Biochemist: A tyrosine sits among arginines on the helical face of our target, the Cas2-like domain of a PaaX-like transcriptional repressor protein from the Parcubacteria group.

The target sequence is: MMAQVIVSLSEKGKLRVLNICLRRLNDRKEHWDKKWRMVAFDIPNIHRKGRDAVRYRLRSGGFYKLQESMFIHPYNCEREIRDLAALFKLEKYVSFALLDFIDGQDGLIKLFKLN

The starting antibody Fv is: VH: QVQLQQSGAELVKPGASVKLSCKASGYTSTSHAMYWVKQRPGQGLEWIGEIYFGDGDTNFNEKFKSKATLTVDKSSSTAYMQLSSLTSEDSAVYYCTRREYMAYWGQGTLVTVSA VL: DIQMTQSPASLSVSVGETVTITCRASENELGFEAWYQQKQGKSPQLLVYAVNKLADGVPSRFSGSGSGTQYSLKINSLQSEDFGSYYCQHEDVDHFTFGGGTKLEIK

Co-folded model of the target and the binder:
């Protein structure tokens, strides 16, 4: 019970700004560098409330869900992901990768309307 | 410019089903969710559920879980909602809205259930 | 799930007056708070997001505020085009909740 997902008032403000940034990643008018940003979480069950909140914010922000704890996006997002995880004190459980290729990427190119 | 074009008004009998559509155009990505909202005459707004174009994942307001079925056709960028076992309580305007922009709503589809 | 209690349910005012509409969330959770305007026969339109940020094209006479579980929409110098219904909205993890609405009518 005491493993709470509670942030300060200023952290609530940061989360709201961060949610907006995440939801607008697809609106950025930047050229795709043909690389994929993949994020994976290995979060223990004692932090499941924060884990679910982070997953939700990524999925609702337009990340594609490869698996329950694995998400992918075409645009730069590492700072936003790490800031999101830090708000829930989960930053140590984040693995981030930059990929030149992933299986099924033709479908992802269509989904994200890339080239 | 994002536009959400909904199908036309429906007049249906109790016990029947109806399938409503919402075609999205002008957006920069199809990785977003489409939300569905109900509004009975003279009443407020009620969230029904959401569907993701990318993988067809859904989340529902528990009240509507057995009433509404959500699907997508990625090739036409069209989301569908089927309402089953219609009663007079289902007479309402139904809206689709795009989550990632939060500012885009369809024009609404009036469903009238009449004996 | 979070309940949103919106007040007042209706309000009769004159052009040029200042009005305040309030919403109370049943829980103090991390969410996305917004305000929508709906004119008669039209779709809802976003006015305010993230408690206090105006959506693009919304006049500066609209403002949002909030603290704890209490959220407010204020309209200064009401214009004739501002009459209609107003809804607060809260987004929780995998859930979306509207307040009951406020009908703003001409006195």

How should I read the results?

Structural biologist: All structures and outcomes are computed, so experiments could disagree. Numbering runs sequentially along each chain, with H: for heavy, L: for light and no prefix for the target. Each candidate is built on and compared with the incumbent, the best design so far.

Biochemist: What about T to L at position H:30 with Y to L at H:52?

Structural biologist: H:T30 hydrogen-bonds to the L111 backbone, and H:Y52 lies against R59 and S60. Predicted affinity is far lower. No reliable pose emerges, so neither mutation can be singled out.

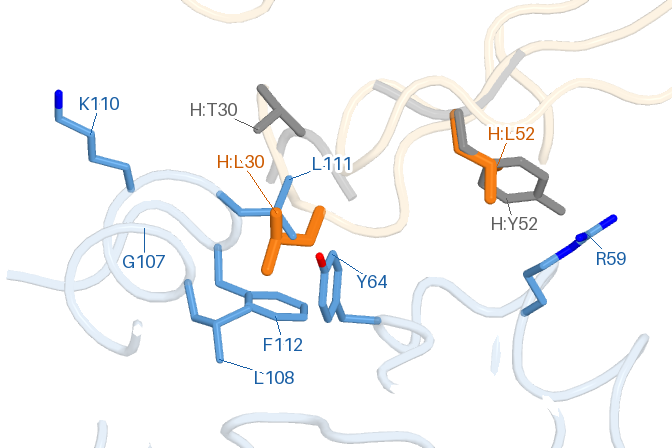
Leucines at H:30 and H:52 with R59 and L111, showing old side chains in gray, new ones in orange and target residues in blue. Only one of the repeated predictions is pictured each time, with dashes for its possible hydrogen bonds; the discussion ignores those that don't recur across predictions.

Biochemist: And Y to F at H:101 with D to H at L:94?

Structural biologist: The tyrosine hydrogen-bonds to D27, while the aspartate grazes Y56 and R59. The pair is predicted to improve binding and becomes the incumbent. H:F101 packs against I20 and R23, and L:H94 has no steady partner. Elsewhere, H:H32 gains G61 and L:F32 gains N19. Nonpolar packing may be worth more here than the hydrogen bond.

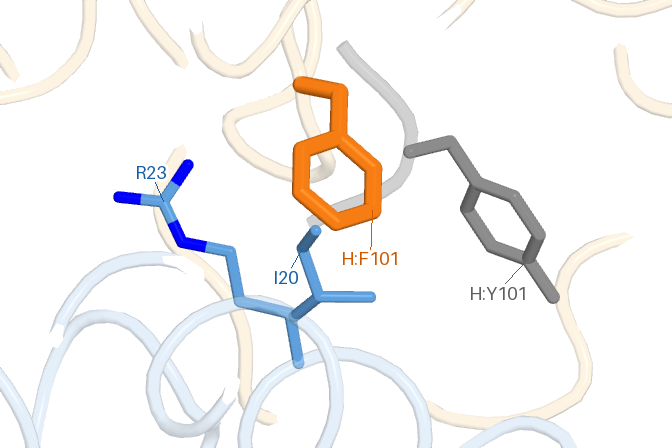
Y to F at H:101, with I20 and R23.

Biochemist: S to F at H:29 and S to D at H:31?

Structural biologist: H:S29 rests on N26 and F112; H:S31 hydrogen-bonds to N26 and the G62 backbone, beside L111 and F112. This candidate comes out far behind in the prediction, without a dependable pose. That snug spot may not accommodate bulk or charge.

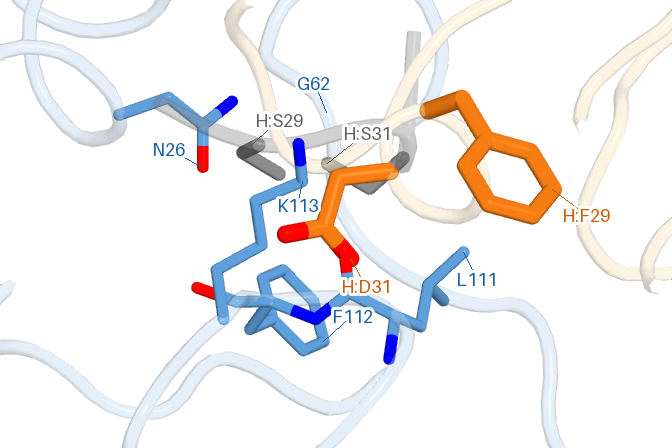
Phenylalanine at H:29 and aspartate at H:31, with N26, G62 and F112.

Biochemist: H to Q at H:32, plus D to M at L:92?

Structural biologist: The histidine hydrogen-bonds to N26 and the S60 backbone and covers G61 and G62. The aspartate skims Y56 and R57. The change is expected to hurt badly. Both replacements make only glancing contact, and H:S31 loses packing, suggesting that the ring helps seat this loop.

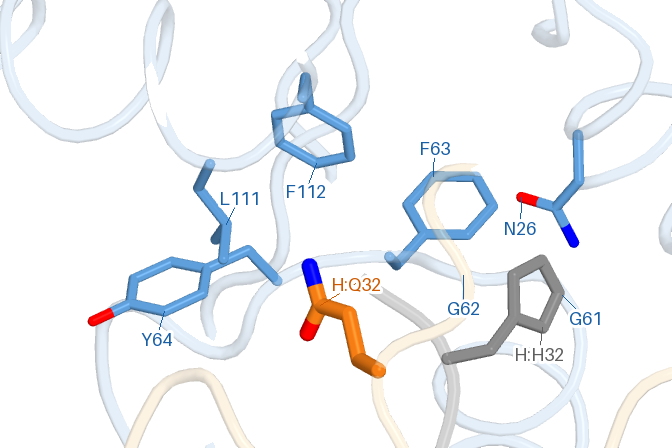
H to Q at H:32, with N26, G61 and G62.

Biochemist: S to Q at H:29 with R to P at H:99?

Structural biologist: The serine touches N26 and F112. H:R99 hydrogen-bonds to Y56 and packs against it and S60, though near the like-charged R23. Predicted affinity is lower. Glutamine keeps the serine's partners, but proline hardly reaches R23, so the arginine's lost contacts may be the cost.

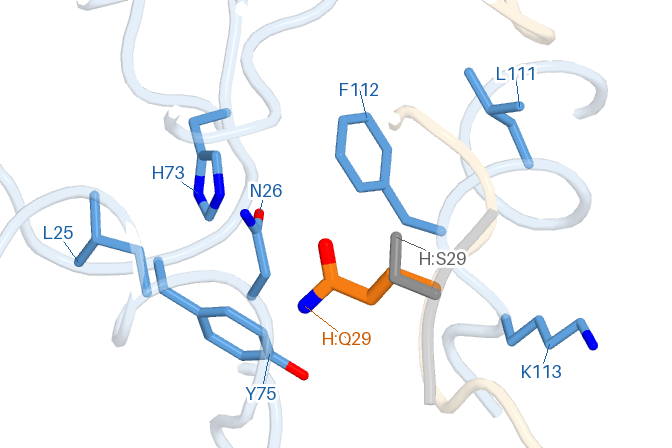
S to Q at H:29, with N26 and F112.

Biochemist: How do F to E at H:101 and E to Y at L:91 fare?

Structural biologist: H:F101 covers I20 and R23, while L:E91 forms a salt bridge with R23 and a hydrogen bond with Y56. They are predicted to impair binding severely, leaving no trustworthy pose. Losing either the nonpolar cover or the charge pair could explain it.

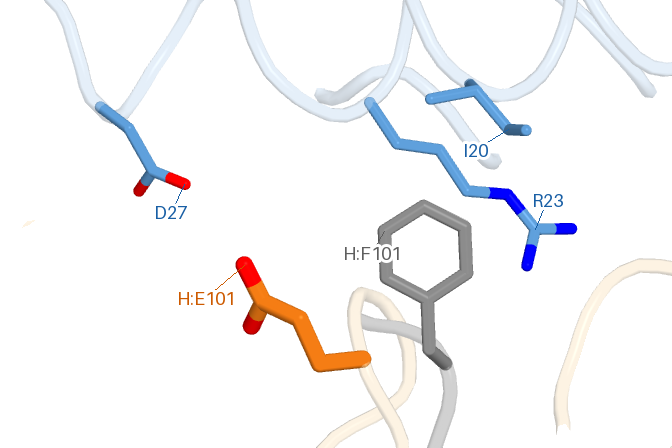
F to E at H:101, with I20, R23 and D27.

Biochemist: Y to R at H:27 and S to G at H:29?

Structural biologist: The tyrosine brushes K113, and the serine sits against N26 and F112. This is expected to hurt. Arginine finds no stable contact, glycine scarcely meets N26, and H:T28 loses its hydrogen bond to the N26 backbone. The loop probably sits less securely.

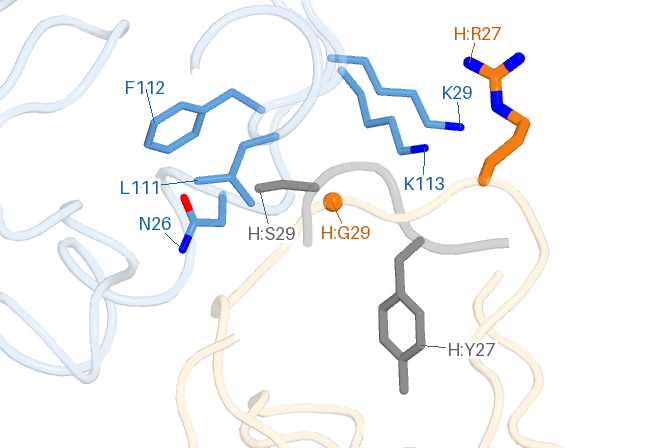
Arginine at H:27 and glycine at H:29, with N26, F112 and K113.

Biochemist: Suppose Y to R at H:27 accompanies V to R at L:93.

Structural biologist: H:Y27 again grazes K113, and L:V93 packs on A53 and Y56. The candidate comes out behind in the prediction. H:R27 remains unpartnered, L:R93 keeps only Y56, and the H:T28 bond goes again. Extra positive charge may suit this basic surface poorly.

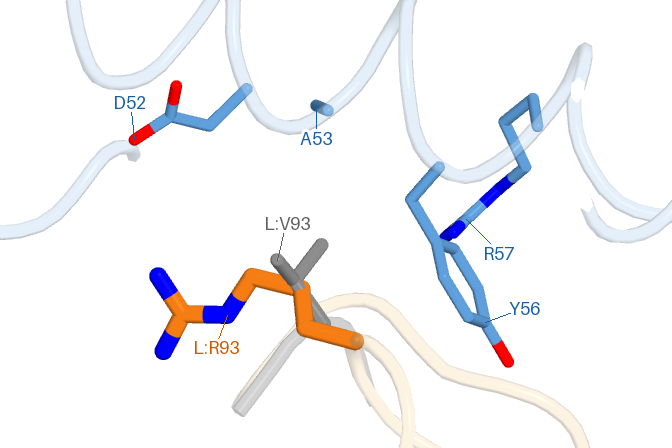
V to R at L:93, with A53, Y56 and R57.

Biochemist: Y to M at H:52 with Y to F at L:49?

Structural biologist: These tyrosines lie against R59 and I20, respectively. Predicted affinity is much lower, and the pose is uncertain. Both candidates that replace H:Y52 fare badly, hinting that its ring matters, though neither isolates it.

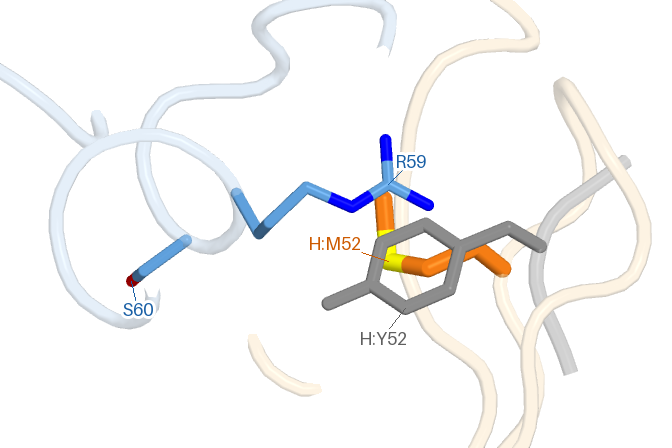
Y to M at H:52, with R59 and S60.

Biochemist: L to E at L:30 and G to D at L:31?

Structural biologist: The leucine nestles against V7, K12, L15 and F88; the glycine just reaches R16 and R57. The pair is expected to help and is carried forward. L:E30 forms a salt bridge with R57, and L:D31 lies at the edge of R16. L:N28 gains a backbone bond to K12 and L:F32 packs on R16, although H:R99 releases Y56. Negative charge plausibly complements these basic residues.

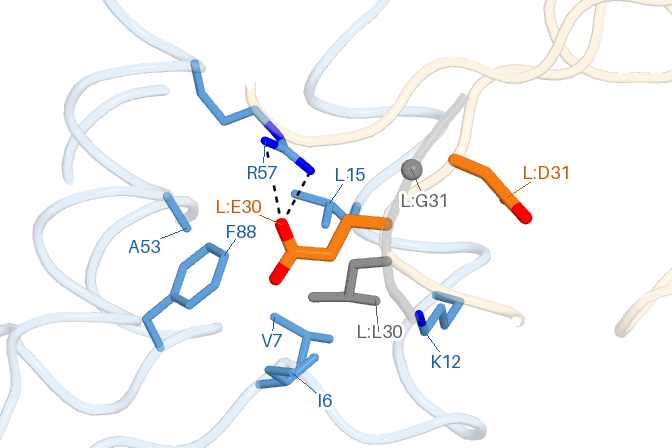
Glutamate at L:30 and aspartate at L:31, with K12, L15 and R57.

Biochemist: T to S at H:30 with E to Y at L:30?

Structural biologist: The threonine bonds to the L111 backbone, and the glutamate pairs with R57. Predicted affinity is essentially unchanged, so the incumbent stays. Serine preserves the backbone-to-backbone bond, tyrosine packs against L15, R57 and F88, and H:R99 regains Y56. Packing may compensate for the salt bridge.

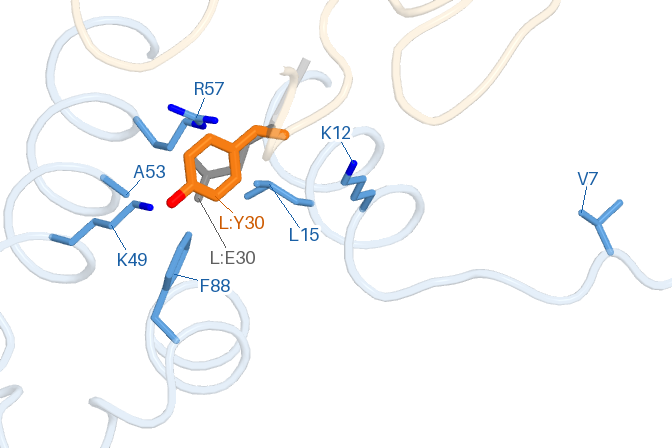
E to Y at L:30, with L15, R57 and F88.

Biochemist: And E to Y at L:30 with F to N at L:32?

Structural biologist: The glutamate bridges to R57, while L:F32 spans R16, N19, I20 and R23. This comes out level in the prediction and is not kept. Both new residues make only marginal contact, and H:T28 recovers its N26 bond. The contacts don't explain why so much loss is tolerated.

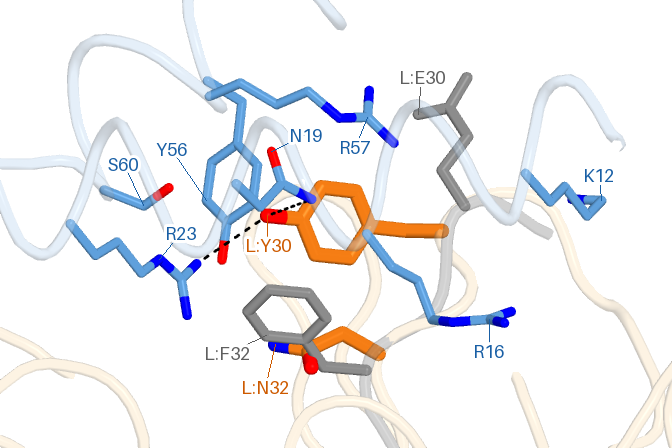
Tyrosine at L:30 and asparagine at L:32, with R16, R23 and R57.

Biochemist: T to W at H:28 and E to L at L:91?

Structural biologist: H:T28 only skims K113, whereas L:E91 engages R23 and Y56. The mutations are predicted to impair binding greatly, with no convincing pose. Losing that glutamate is again suspect, but tryptophan's bulk could contribute.

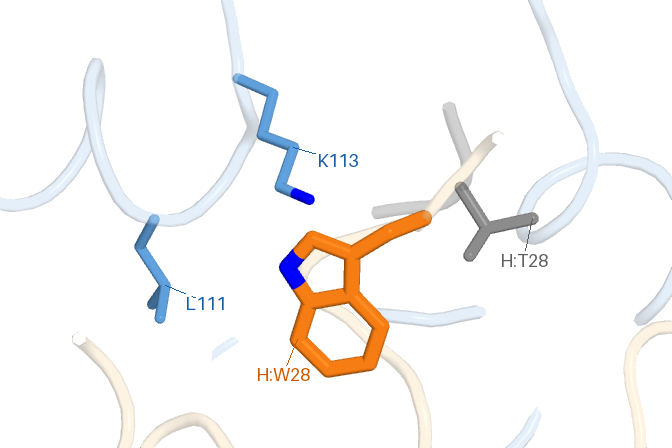
T to W at H:28, with L111 and K113.

Biochemist: E to P at H:100 with F to G at H:101?

Structural biologist: The glutamate sits near the like-charged D27, and the phenylalanine covers I20 and R23. Predicted affinity is lower. Proline packs on R23, but glycine leaves I20 and H:S29 slips off N26. Removing the ring probably outweighs any relief from repulsion.

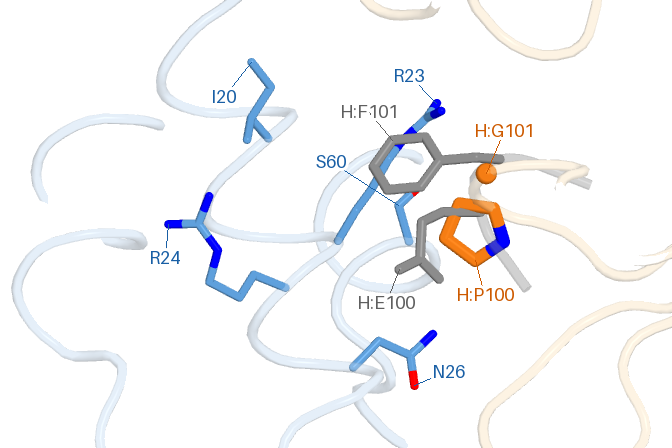
Proline at H:100 and glycine at H:101, with I20 and R23.

Biochemist: E to M at H:100 and Y to K at L:49?

Structural biologist: H:E100 neighbors D27, and in this incumbent L:Y49 hydrogen-bonds to R24. The candidate falls far behind in the prediction, and its pose is unresolved. Lysine near R24 could be repelled, though methionine's part is unknown.

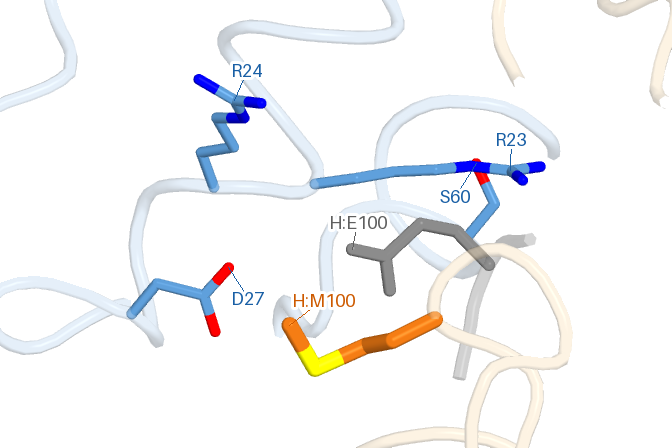
E to M at H:100, with R23, R24 and D27.

Biochemist: D to G at L:92 with V to I at L:93?

Structural biologist: The aspartate hardly touches Y56, and the valine rests on A53 and Y56. The pair is predicted to improve binding and takes over as incumbent. L:G92 makes a backbone hydrogen bond to Y56, and L:I93 keeps the valine's partners, though L:N28 loses its backbone bond to K12. Glycine may let the loop settle while isoleucine fills the space better.

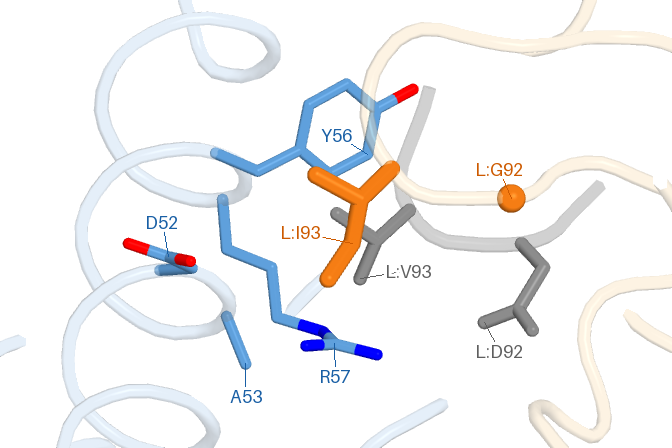
Glycine at L:92 and isoleucine at L:93, with A53 and Y56.

Biochemist: D to G at H:55 and D to L at L:31?

Structural biologist: H:D55 forms a salt bridge with R59, while L:D31 borders K12 and R16. This is expected to hurt considerably. The antibody adopts a different pose, with the glycine backbone bonded to E78 and leucine against R16 and I20. The acids may help set the orientation.

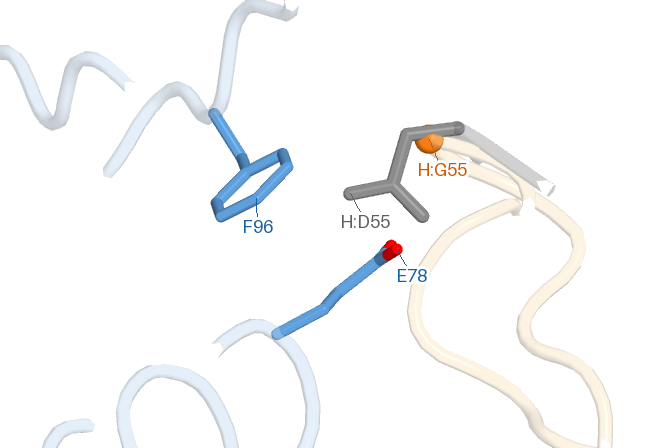
D to G at H:55, with E78 and F96.

Biochemist: D to S at L:31 with I to L at L:93?

Structural biologist: The aspartate lightly touches K12 and R16, and the isoleucine packs on A53 and Y56. Predicted affinity is lower. Serine grazes R16 and R57, while leucine adds contact with D52 and L:E30 gains L15. Lost charge or altered branching may outweigh that packing.

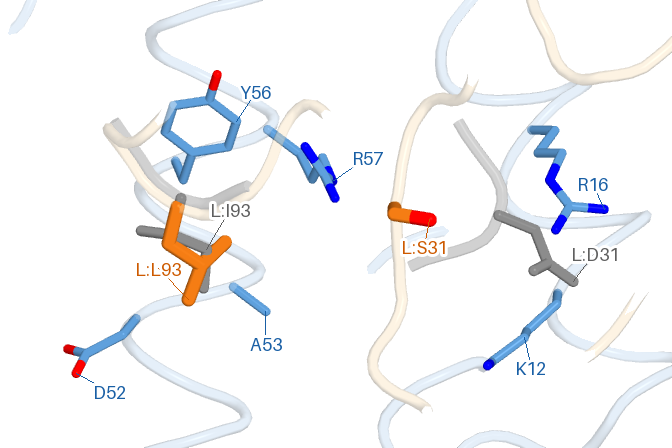
Serine at L:31 and leucine at L:93, with R16, A53 and Y56.

Biochemist: Which design is best overall?

Structural biologist: The one carrying H:F101, L:E30, L:D31, L:G92, L:I93 and L:H94. Its predicted affinity is far higher than at the start, and its modelled interface is confident.

Its sequence is: VH: QVQLQQSGAELVKPGASVKLSCKASGYTSTSHAMYWVKQRPGQGLEWIGEIYFGDGDTNFNEKFKSKATLTVDKSSSTAYMQLSSLTSEDSAVYYCTRREFMAYWGQGTLVTVSA VL: DIQMTQSPASLSVSVGETVTITCRASENEEDFEAWYQQKQGKSPQLLVYAVNKLADGVPSRFSGSGSGTQYSLKINSLQSEDFGSYYCQHEGIHHFTFGGGTKLEIK

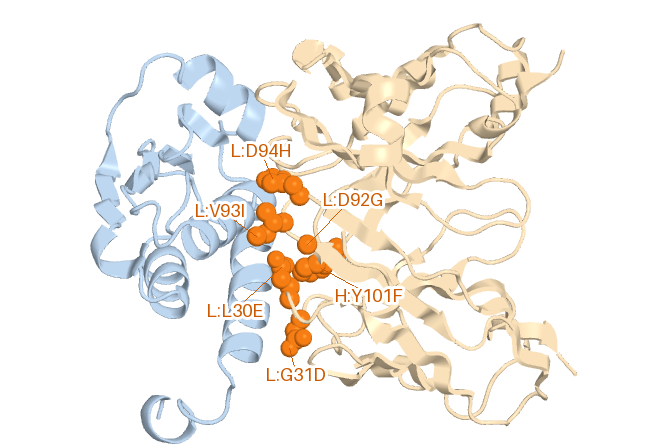
The final complex, with the target pale blue, the binder pale orange and mutated side chains as orange spheres.

Biochemist: So what does this target want?

Structural biologist: The predictions favor acids facing its basic residues: L:E91 at R23, H:D55 and H:D57 at R59, and L:D31 near R16. L:30 accepts glutamate or tyrosine beside R57. They favor rings at H:101 over I20 and R23, H:52 against R59, H:32 over G61 and G62, and L:49 by I20 and R24. Around Y56, glycine at L:92 with isoleucine at L:93 does best, while small hydroxyl residues at H:29 through H:31 suit N26, L111 and F112.

They argue against crowding that heavy-chain loop, adding positive charge, or removing L:E91 or the rings just named. Since the mutations come in pairs, each single-position preference remains an inference.